# Side-chain replacements in a minibinder against a DUF3788 protein

The target is a DUF3788 domain-containing protein from Eubacteriales.

Target sequence: MDWQDMFFQDNKPTPEQIKAFINSPLWDNLNNALTSTYDVEPKLEYSKCSMQRGWNVKYKKRGKSLCTLYPQEGSFKALVIVNESNRVEVDLFINTCCDYIKQIYSEIDFFKGSKWLMIQIDNTSVLNDTLELIKFRA

Starting binder sequence: SLMERAVALLEEAMREGAPDEDAMRELSGPTFEDAIERFLAGDPEAAERNPEALEAARYILYLARIFGGGDSPRIRRLRRELDERAAEVRRRLQ

Here is the predicted structure of the unmutated complex.
Amino acid sequence: MDWQDMFFQDNKPTPEQIKAFINSPLWDNLNNALTSTYDVEPKLEYSKCSMQRGWNVKYKKRGKSLCTLYPQEGSFKALVIVNESNRVEVDLFINTCCDYIKQIYSEIDFFKGSKWLMIQIDNTSVLNDTLELIKFRA
Amino acid sequence: SLMERAVALLEEAMREGAPDEDAMRELSGPTFEDAIERFLAGDPEAAERNPEALEAARYILYLARIFGGGDSPRIRRLRRELDERAAEVRRRLQ
Repeated sequence: MDWQDMFFQDNKPTPEQIKAFINSPLWDNLNNALTSTYDVEPKLEYSKCSMQRGWNVKYKKRGKSLCTLYPQEGSFKALVIVNESNRVEVDLFINTCCDYIKQIYSEIDFFKGSKWLMIQIDNTSVLNDTLELIKFRA
Repeated sequence: SLMERAVALLEEAMREGAPDEDAMRELSGPTFEDAIERFLAGDPEAAERNPEALEAARYILYLARIFGGGDSPRIRRLRRELDERAAEVRRRLQ
């Protein structure tokens, strides 16, 4: 059953329900790293947008997005925005990343000063690379 | 035009560094797919005069894909045609 079919706008999931649906230790690992590193709390928001319908988890610092997390059965995705002002440093960092992150980064060019990366968090290598990308937002 | 509005909405969303729910909702409808198709069917030199519209269209279709709703035969065709138009513009400007 898809995430958006289990939790309609009027049926907000609890943190325990989100964790159970994702059923991955990487969820706790990411959330703990973000909250401890940036001293922020996640915000659960419902999207009516047909491209991203459903409840998602947002992390912001000083009004800027650190990432947006989209629950999936057995996994989750992280949306991370890269500012073009950081292009040189991020390009160098990408060279050290796993092949999946390199592929995601290469699929789109910067537009109007940024690019959006949608990353499937399926293993620790991807998680660690994603956490480093998020540091460029902070 | 509708394409100019799409560029403005995308620019605002990307400058703020966070997905803007209202902007994403407005960009995600078939109305913008129709606008992209009209842009491609129009004057080929329009892309040379407004390269932002071409790049915005490519980015809208990219966003549709990464959010999981955007891999229909129509969207794949439009993405391919936009990529071909971008290559043609690049060659003409050299």

Every structure and every effect on binding described here comes from a computational prediction of the complex, and none is measured.

## 1. E11→K, E16→V and F67→W

With binder replacements E11→K, E16→V and F67→W, predicted affinity is about the same, so the starting design remains the baseline. Binder F67 lies against target M51, Q52, Y70 and M118. Tryptophan keeps these partners, reaches target L79 and W116, and forms hydrogen bonds with Q52 and Y70. Binder position 11 still touches target K112 despite the charge reversal, while position 16 has no regular partner. The added contacts bring no net benefit, although opposing effects could be hidden in the combination.

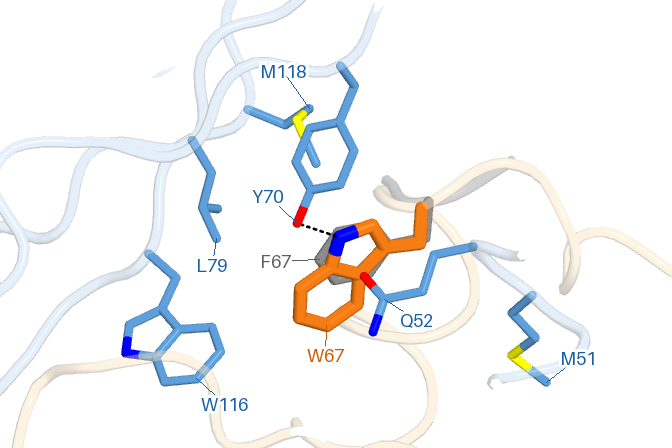
Binder F67→W beside target Q52, Y70 and W116, with the old side chain gray, the new one orange and target residues blue. In every panel, a dashed line is a polar contact in that particular model; the text goes by what most predictions agree on, which may be fewer bonds.

## 2. E55→D

Shortening a binder acid by E55→D leaves predicted binding essentially unchanged, and the baseline stands. Both side chains rest against target F111, and binder P19 gains contact with target W116. The length of the acid seems to matter little beside this aromatic ring.

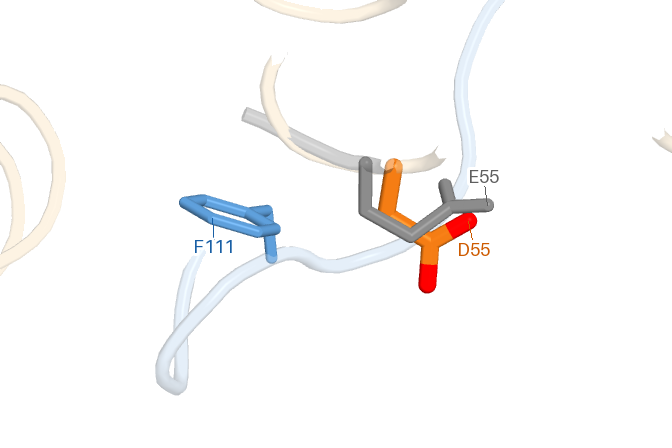
Binder E55→D beside target F111.

## 3. E16→F

The candidate carrying E16→F is level with the baseline by the score and is not retained. The glutamate has no consistent target partner, and phenylalanine only grazes target R137. A hydrophobic ring presumably offers little where it has no surface to cover.

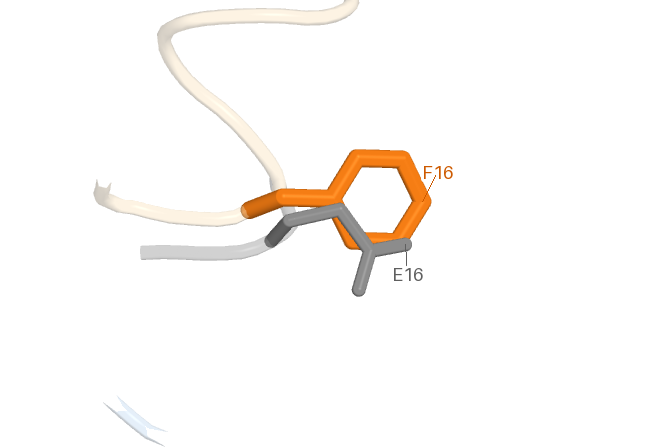
Binder E16→F, with no target residue near enough to be drawn.

## 4. A13→L, G17→F, L27→A and Y62→R

Combining A13→L, G17→F, L27→A and Y62→R makes predicted affinity fall steeply. In the baseline, binder A13 touches target W116, and the backbone of binder G17 hydrogen-bonds to target R137. Binder Y62 lies against target I108 and bonds to the W116 backbone, whereas binder L27 has no lasting target contact. The candidate cannot be placed reliably on the target. Crowding, a less flexible loop or loss of the tyrosine could each contribute.

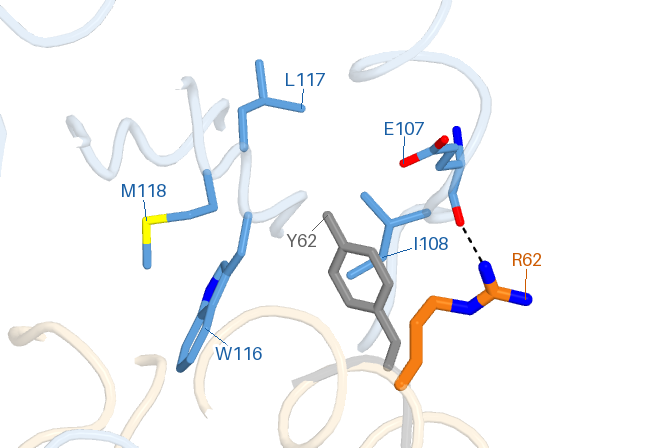
Binder Y62→R near target I108, W116 and M118.

## 5. L63→P

With L63→P alone, the binder is predicted to bind far worse. The leucine, in helix 5, contacts target W116; with proline, no dependable arrangement of the complex emerges. Proline lacks the amide hydrogen needed for helical hydrogen bonding, so it probably disturbs the helix that also presents binder Y59, Y62 and F67.

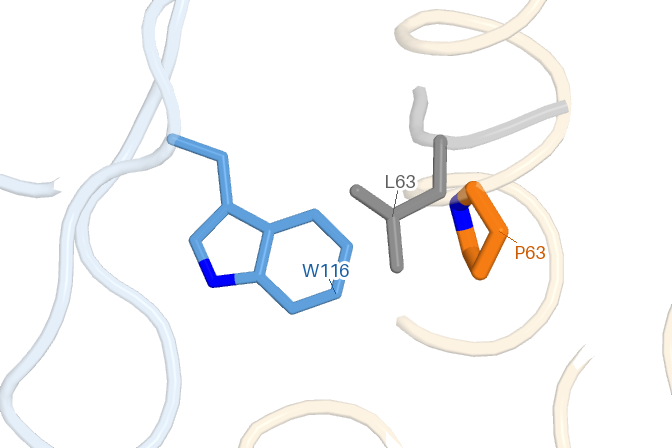
Binder L63→P beside target W116.

## 6. V7→L, M14→E, L27→A and I66→Q

The candidate with V7→L, M14→E, L27→A and I66→Q is far inferior by the score. Binder M14 ordinarily meets target S114 and W116, binder I66 meets target M118, and binder V7 just brushes target K112. After the replacements, the binding geometry is uncertain. Putting polar groups into hydrophobic contacts is a plausible cause, since they must shed water, but no replacement is tested separately.

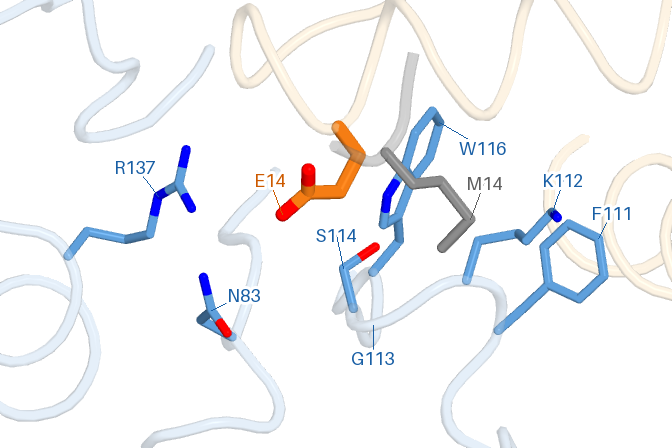
Binder M14→E near target F111, S114 and W116.

## 7. Y59→W

Predicted affinity rises with Y59→W, and this candidate becomes the baseline. The tyrosine in binder helix 5 contacts target I108 and F111 and hydrogen-bonds to the W116 backbone. Tryptophan keeps I108 and F111, extends over target K115 and W116, and bonds instead to the backbone of target D109.

Elsewhere, binder P19 meets target W116, and binder R58 forms a salt bridge with target D109. The larger ring appears to cover this partly hydrophobic surface more fully while still supplying a hydrogen-bond donor. The P19 contact alone is an unlikely explanation, because it also appears in candidates 2 and 3.

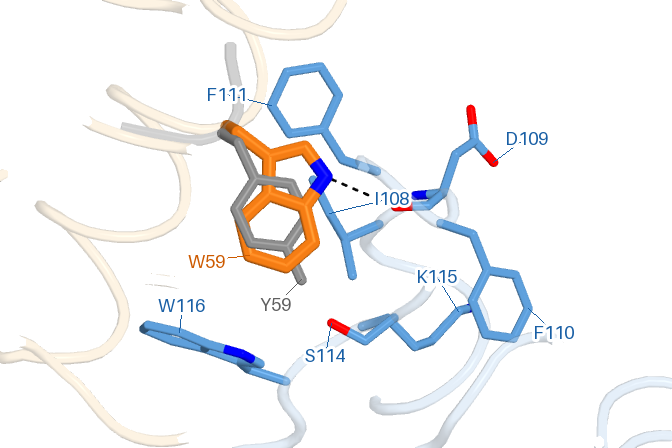
Binder Y59→W among target I108, D109, F111, K115 and W116.

## 8. A56→D

Introducing A56→D causes a large fall in predicted affinity. Both the alanine and the aspartate sit against target F111, but the neighboring binder E55 loses its contact with that ring. Target M51 also exchanges binder S28 for F32 as a partner. The likely cost is a carboxylate pressed against a nonpolar surface that previously met a methyl group.

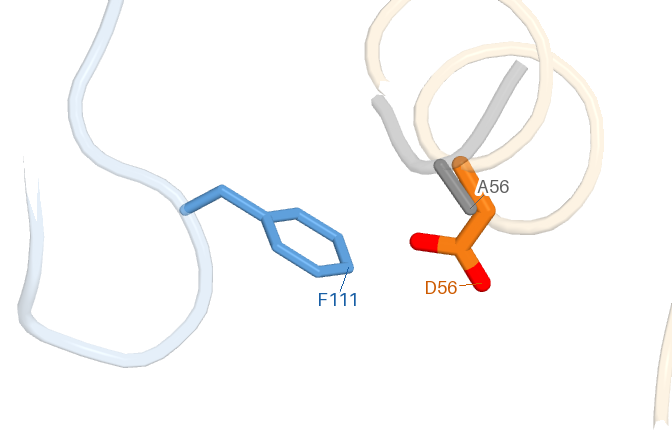
Binder A56→D beside target F111.

## 9. P19→T, E55→W, R65→Y and G69→D

A binder bearing P19→T, E55→W, R65→Y and G69→D is predicted to bind worse. Threonine gives up the proline's contact with target W116 and only skims target Q52 and K58. Tyrosine reduces the salt bridge with target E107 to a glancing touch. Binder W55 still meets target F111, and position 69 stays unengaged. The lost loop contact and charge pair are both reasonable suspects.

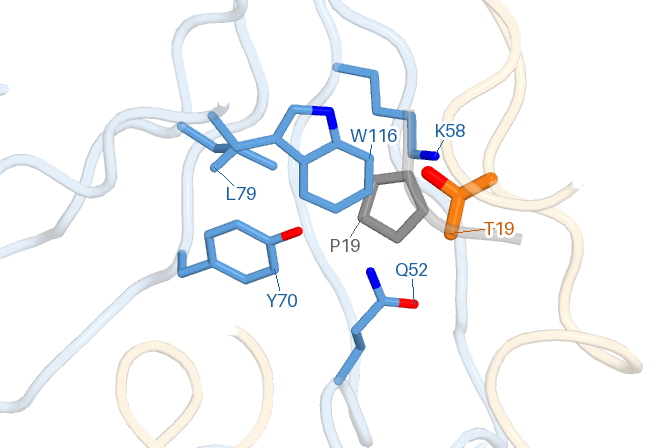
Binder P19→T near target Q52, K58 and W116.

## 10. E21→D, A56→I and L63→N

Together, E21→D, A56→I and L63→N give a candidate that is much inferior by the score. In the baseline, binder E21 hydrogen-bonds to the backbone of target K48 and C49, while binder A56 and L63 touch target F111 and W116, respectively. The new complex is too uncertain for its contacts to be read. Isoleucine may be too bulky at 56, or asparagine too polar at 63.

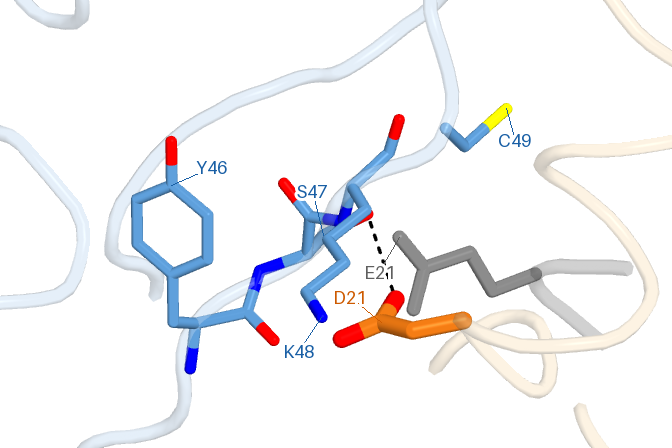
Binder E21→D near target S47, K48 and C49.

## 11. L10→V, A13→E and R65→Y

Predicted affinity drops sharply with L10→V, A13→E and R65→Y. The smaller valine still reaches target F111. Glutamate presses against target W116, which alanine only brushed, and tyrosine again forfeits the salt bridge with target E107. A new hydrogen bond from binder R79 to the E107 backbone does not compensate. As in candidate 8, an acid against an aromatic ring may be costly, though here its effect is not isolated.

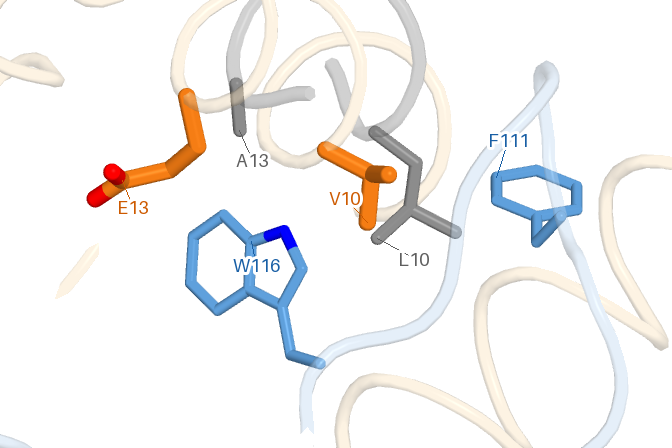
Binder L10→V and A13→E beside target F111 and W116.

## 12. I66→F

The single replacement I66→F yields a binder predicted to bind much worse. Either side chain, near the end of helix 5, contacts target M118, so the contacts do not explain the result. Shape may matter here, since hydrophobicity alone is not enough.

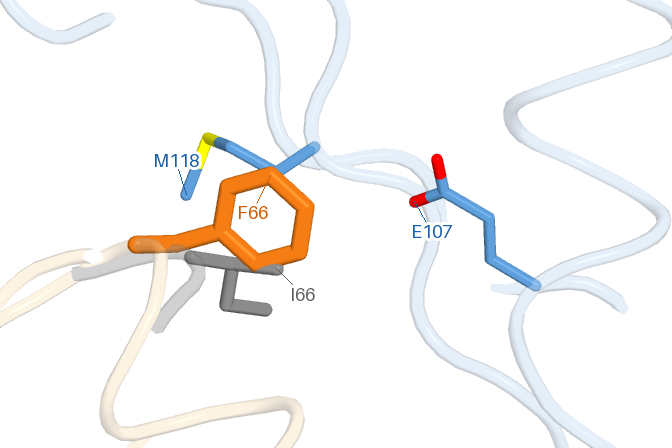
Binder I66→F near target E107 and M118.

## 13. M14→V, E21→I and F67→V

With M14→V, E21→I and F67→V, the candidate is far inferior to the baseline by the score. Binder V14 keeps target W116 but no longer reaches F111. Binder I21 touches target C49 and M51, yet its side chain cannot form the glutamate's hydrogen bonds. Binder V67 retains target M51 and Q52 while losing Y70 and M118. Reduced hydrophobic reach and lost polar bonds may both contribute.

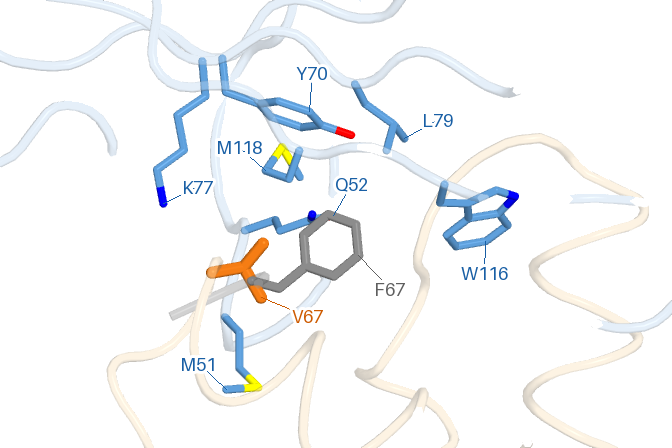
Binder F67→V among target M51, Q52, Y70 and M118.

## 14. A18→E, I36→V and L63→F

Combining A18→E, I36→V and L63→F makes predicted affinity rise steeply, and all three enter the baseline. Binder A18, in a loop, scarcely reaches target I81 and W116, whereas glutamate forms a salt bridge with target K60. Binder F63 keeps the leucine's contact with target W116, now between aromatic side chains. Position 36 has no regular target partner in either form.

Binder M14 also gains contact with target K112 and a backbone hydrogen bond to S114, and binder Y62 settles against target W116. Some contacts with target M51 and the salt bridge to target D109 disappear. The new charge pair and a better fit around W116 could both explain the gain, but their shares are unknown.

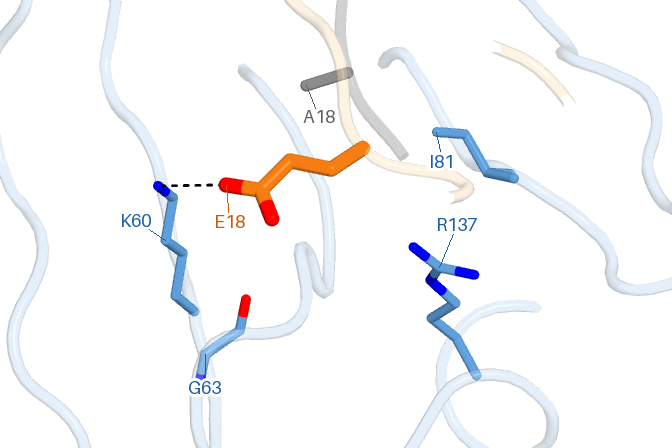
Binder A18→E near target K60, I81 and R137.

## 15. Y62→R, R65→M and G68→Y

The candidate carrying Y62→R, R65→M and G68→Y is predicted to bind far worse. In the baseline, binder Y62 engages target I108 and W116, binder R65 pairs with target E107, and binder G68 shares a main-chain hydrogen bond with target M51. All these interactions are put at risk, and without a trustworthy placement of the binder the cause remains open.

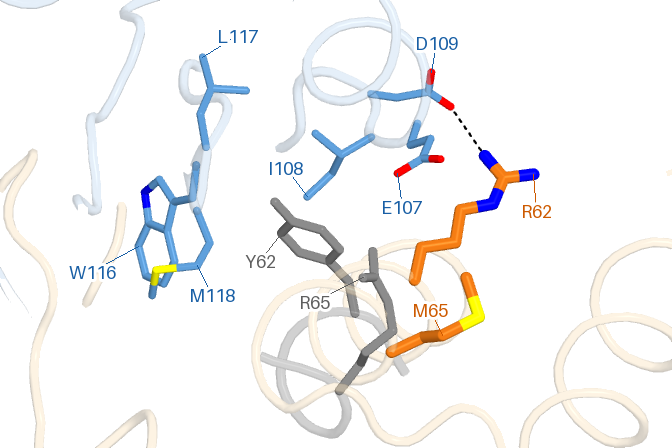
Binder Y62→R and R65→M near target E107, I108 and W116.

## 16. E11→D

Predicted affinity holds roughly steady with E11→D, and the baseline is kept. The shorter acid still touches target K112. Binder A56 gains contact with target F111, while binder M14 loses target K112 and W116, shifts that have no clear net effect.

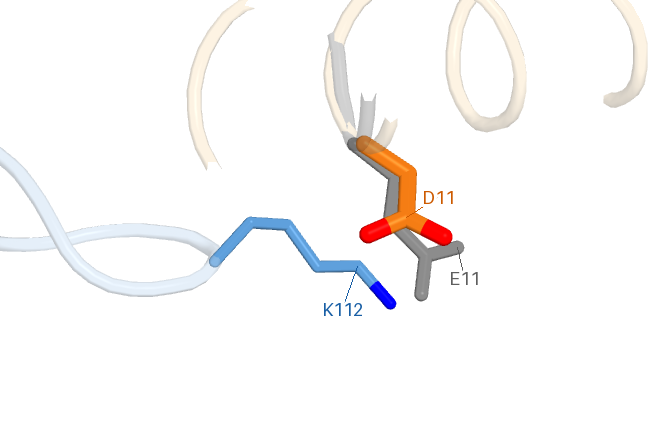
Binder E11→D beside target K112.

## 17. E11→D, E55→Y, Y62→R and R85→V

The set E11→D, E55→Y, Y62→R and R85→V is greatly inferior by the score. No reliable binding geometry emerges. E11→D is neutral alone, and binder R85 has no consistent target contact, leaving binder positions 55, beside target F111, and 62 as the likelier causes. Every candidate containing Y62→R fares similarly, which suggests that the tyrosine's ring and its bond to the target W116 backbone matter, although that replacement is never made alone.

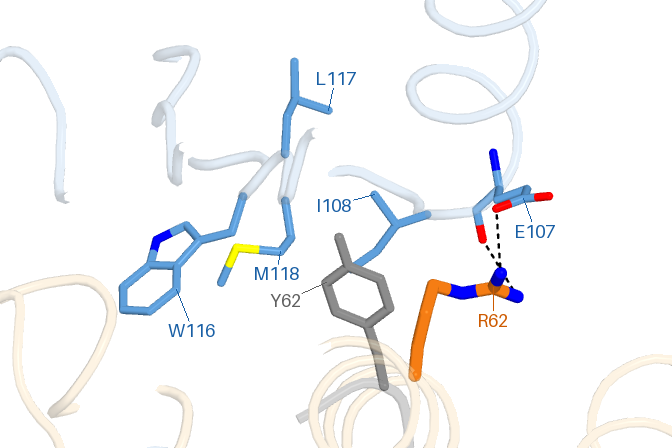
Binder Y62→R near target I108, W116 and L117.

## 18. E11→D, E21→D, E55→L and R85→I

With E11→D, E21→D, E55→L and R85→I, the binder is predicted to bind better, and all four are carried forward. Leucine preserves contact with target F111 while removing a negative charge close to target D109. Binder D21 keeps hydrogen bonds to target S47 and the K48 backbone, but not to C49. Binder D11 stays against target K112, and position 85 remains unengaged.

Elsewhere, the backbone of binder P19 bonds to target K58 and binder A56 meets target F111, while binder M14 loses its bond to target S114. Relief of charge repulsion at 55 is an attractive but unproven explanation. The presence of E21→D also suggests that candidate 10 suffers mainly from its other replacements.

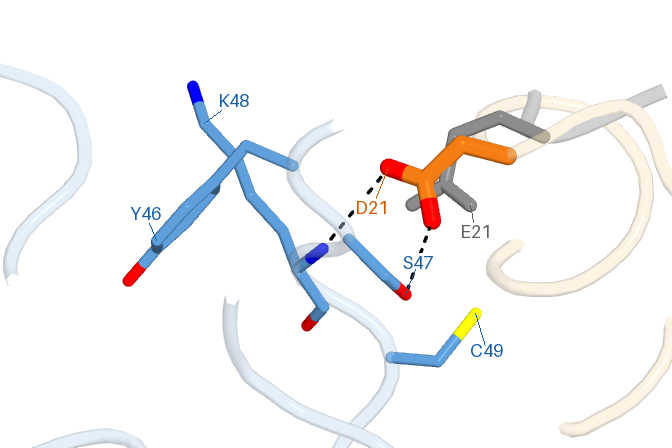
Binder E21→D beside target Y46, S47, K48 and C49.

## What the target asks of a binder

Candidate 18 is the best design overall and is predicted to bind far better than the start. It carries E11→D, A18→E, E21→D, I36→V, E55→L, Y59→W, L63→F and R85→I.

Final binder sequence: SLMERAVALLDEAMREGEPDDDAMRELSGPTFEDAVERFLAGDPEAAERNPEALLAARWILYFARIFGGGDSPRIRRLRRELDEIAAEVRRRLQ

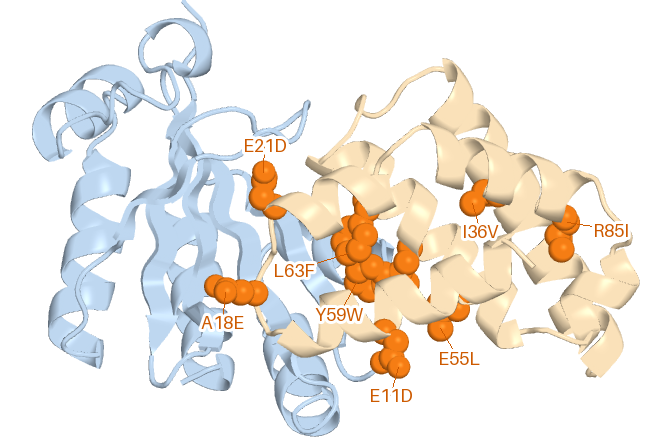
The final complex, with the target pale blue, the binder pale orange and side chains that differ from the start shown as orange spheres.

The predictions favor hydrophobic coverage of target I108, F111, W116 and M118, mostly from binder helix 5. Tryptophan at binder position 59 has the clearest support, as an improvement made in isolation. The favored binder surrounds target W116 with aromatic Y62, F63 and F67, helped by M14, P19 and M24. It offers nonpolar L10, L55 and a small A56 to target F111, and I66 to target M118.

Around this patch, the predictions favor matched polar partners: binder E18 with target K60, binder R65 with target E107, and an acid of either length at binder position 21 near target S47 and K48. Binder G17 and G68 contribute backbone hydrogen bonds.

Single replacements argue against aspartate at binder position 56, proline at 63 and phenylalanine at 66. Combined replacements argue more tentatively against acids at 13 and 14, arginine at 62, asparagine at 63, loss of the positive charge at 65, and shorter side chains at 14 and 67.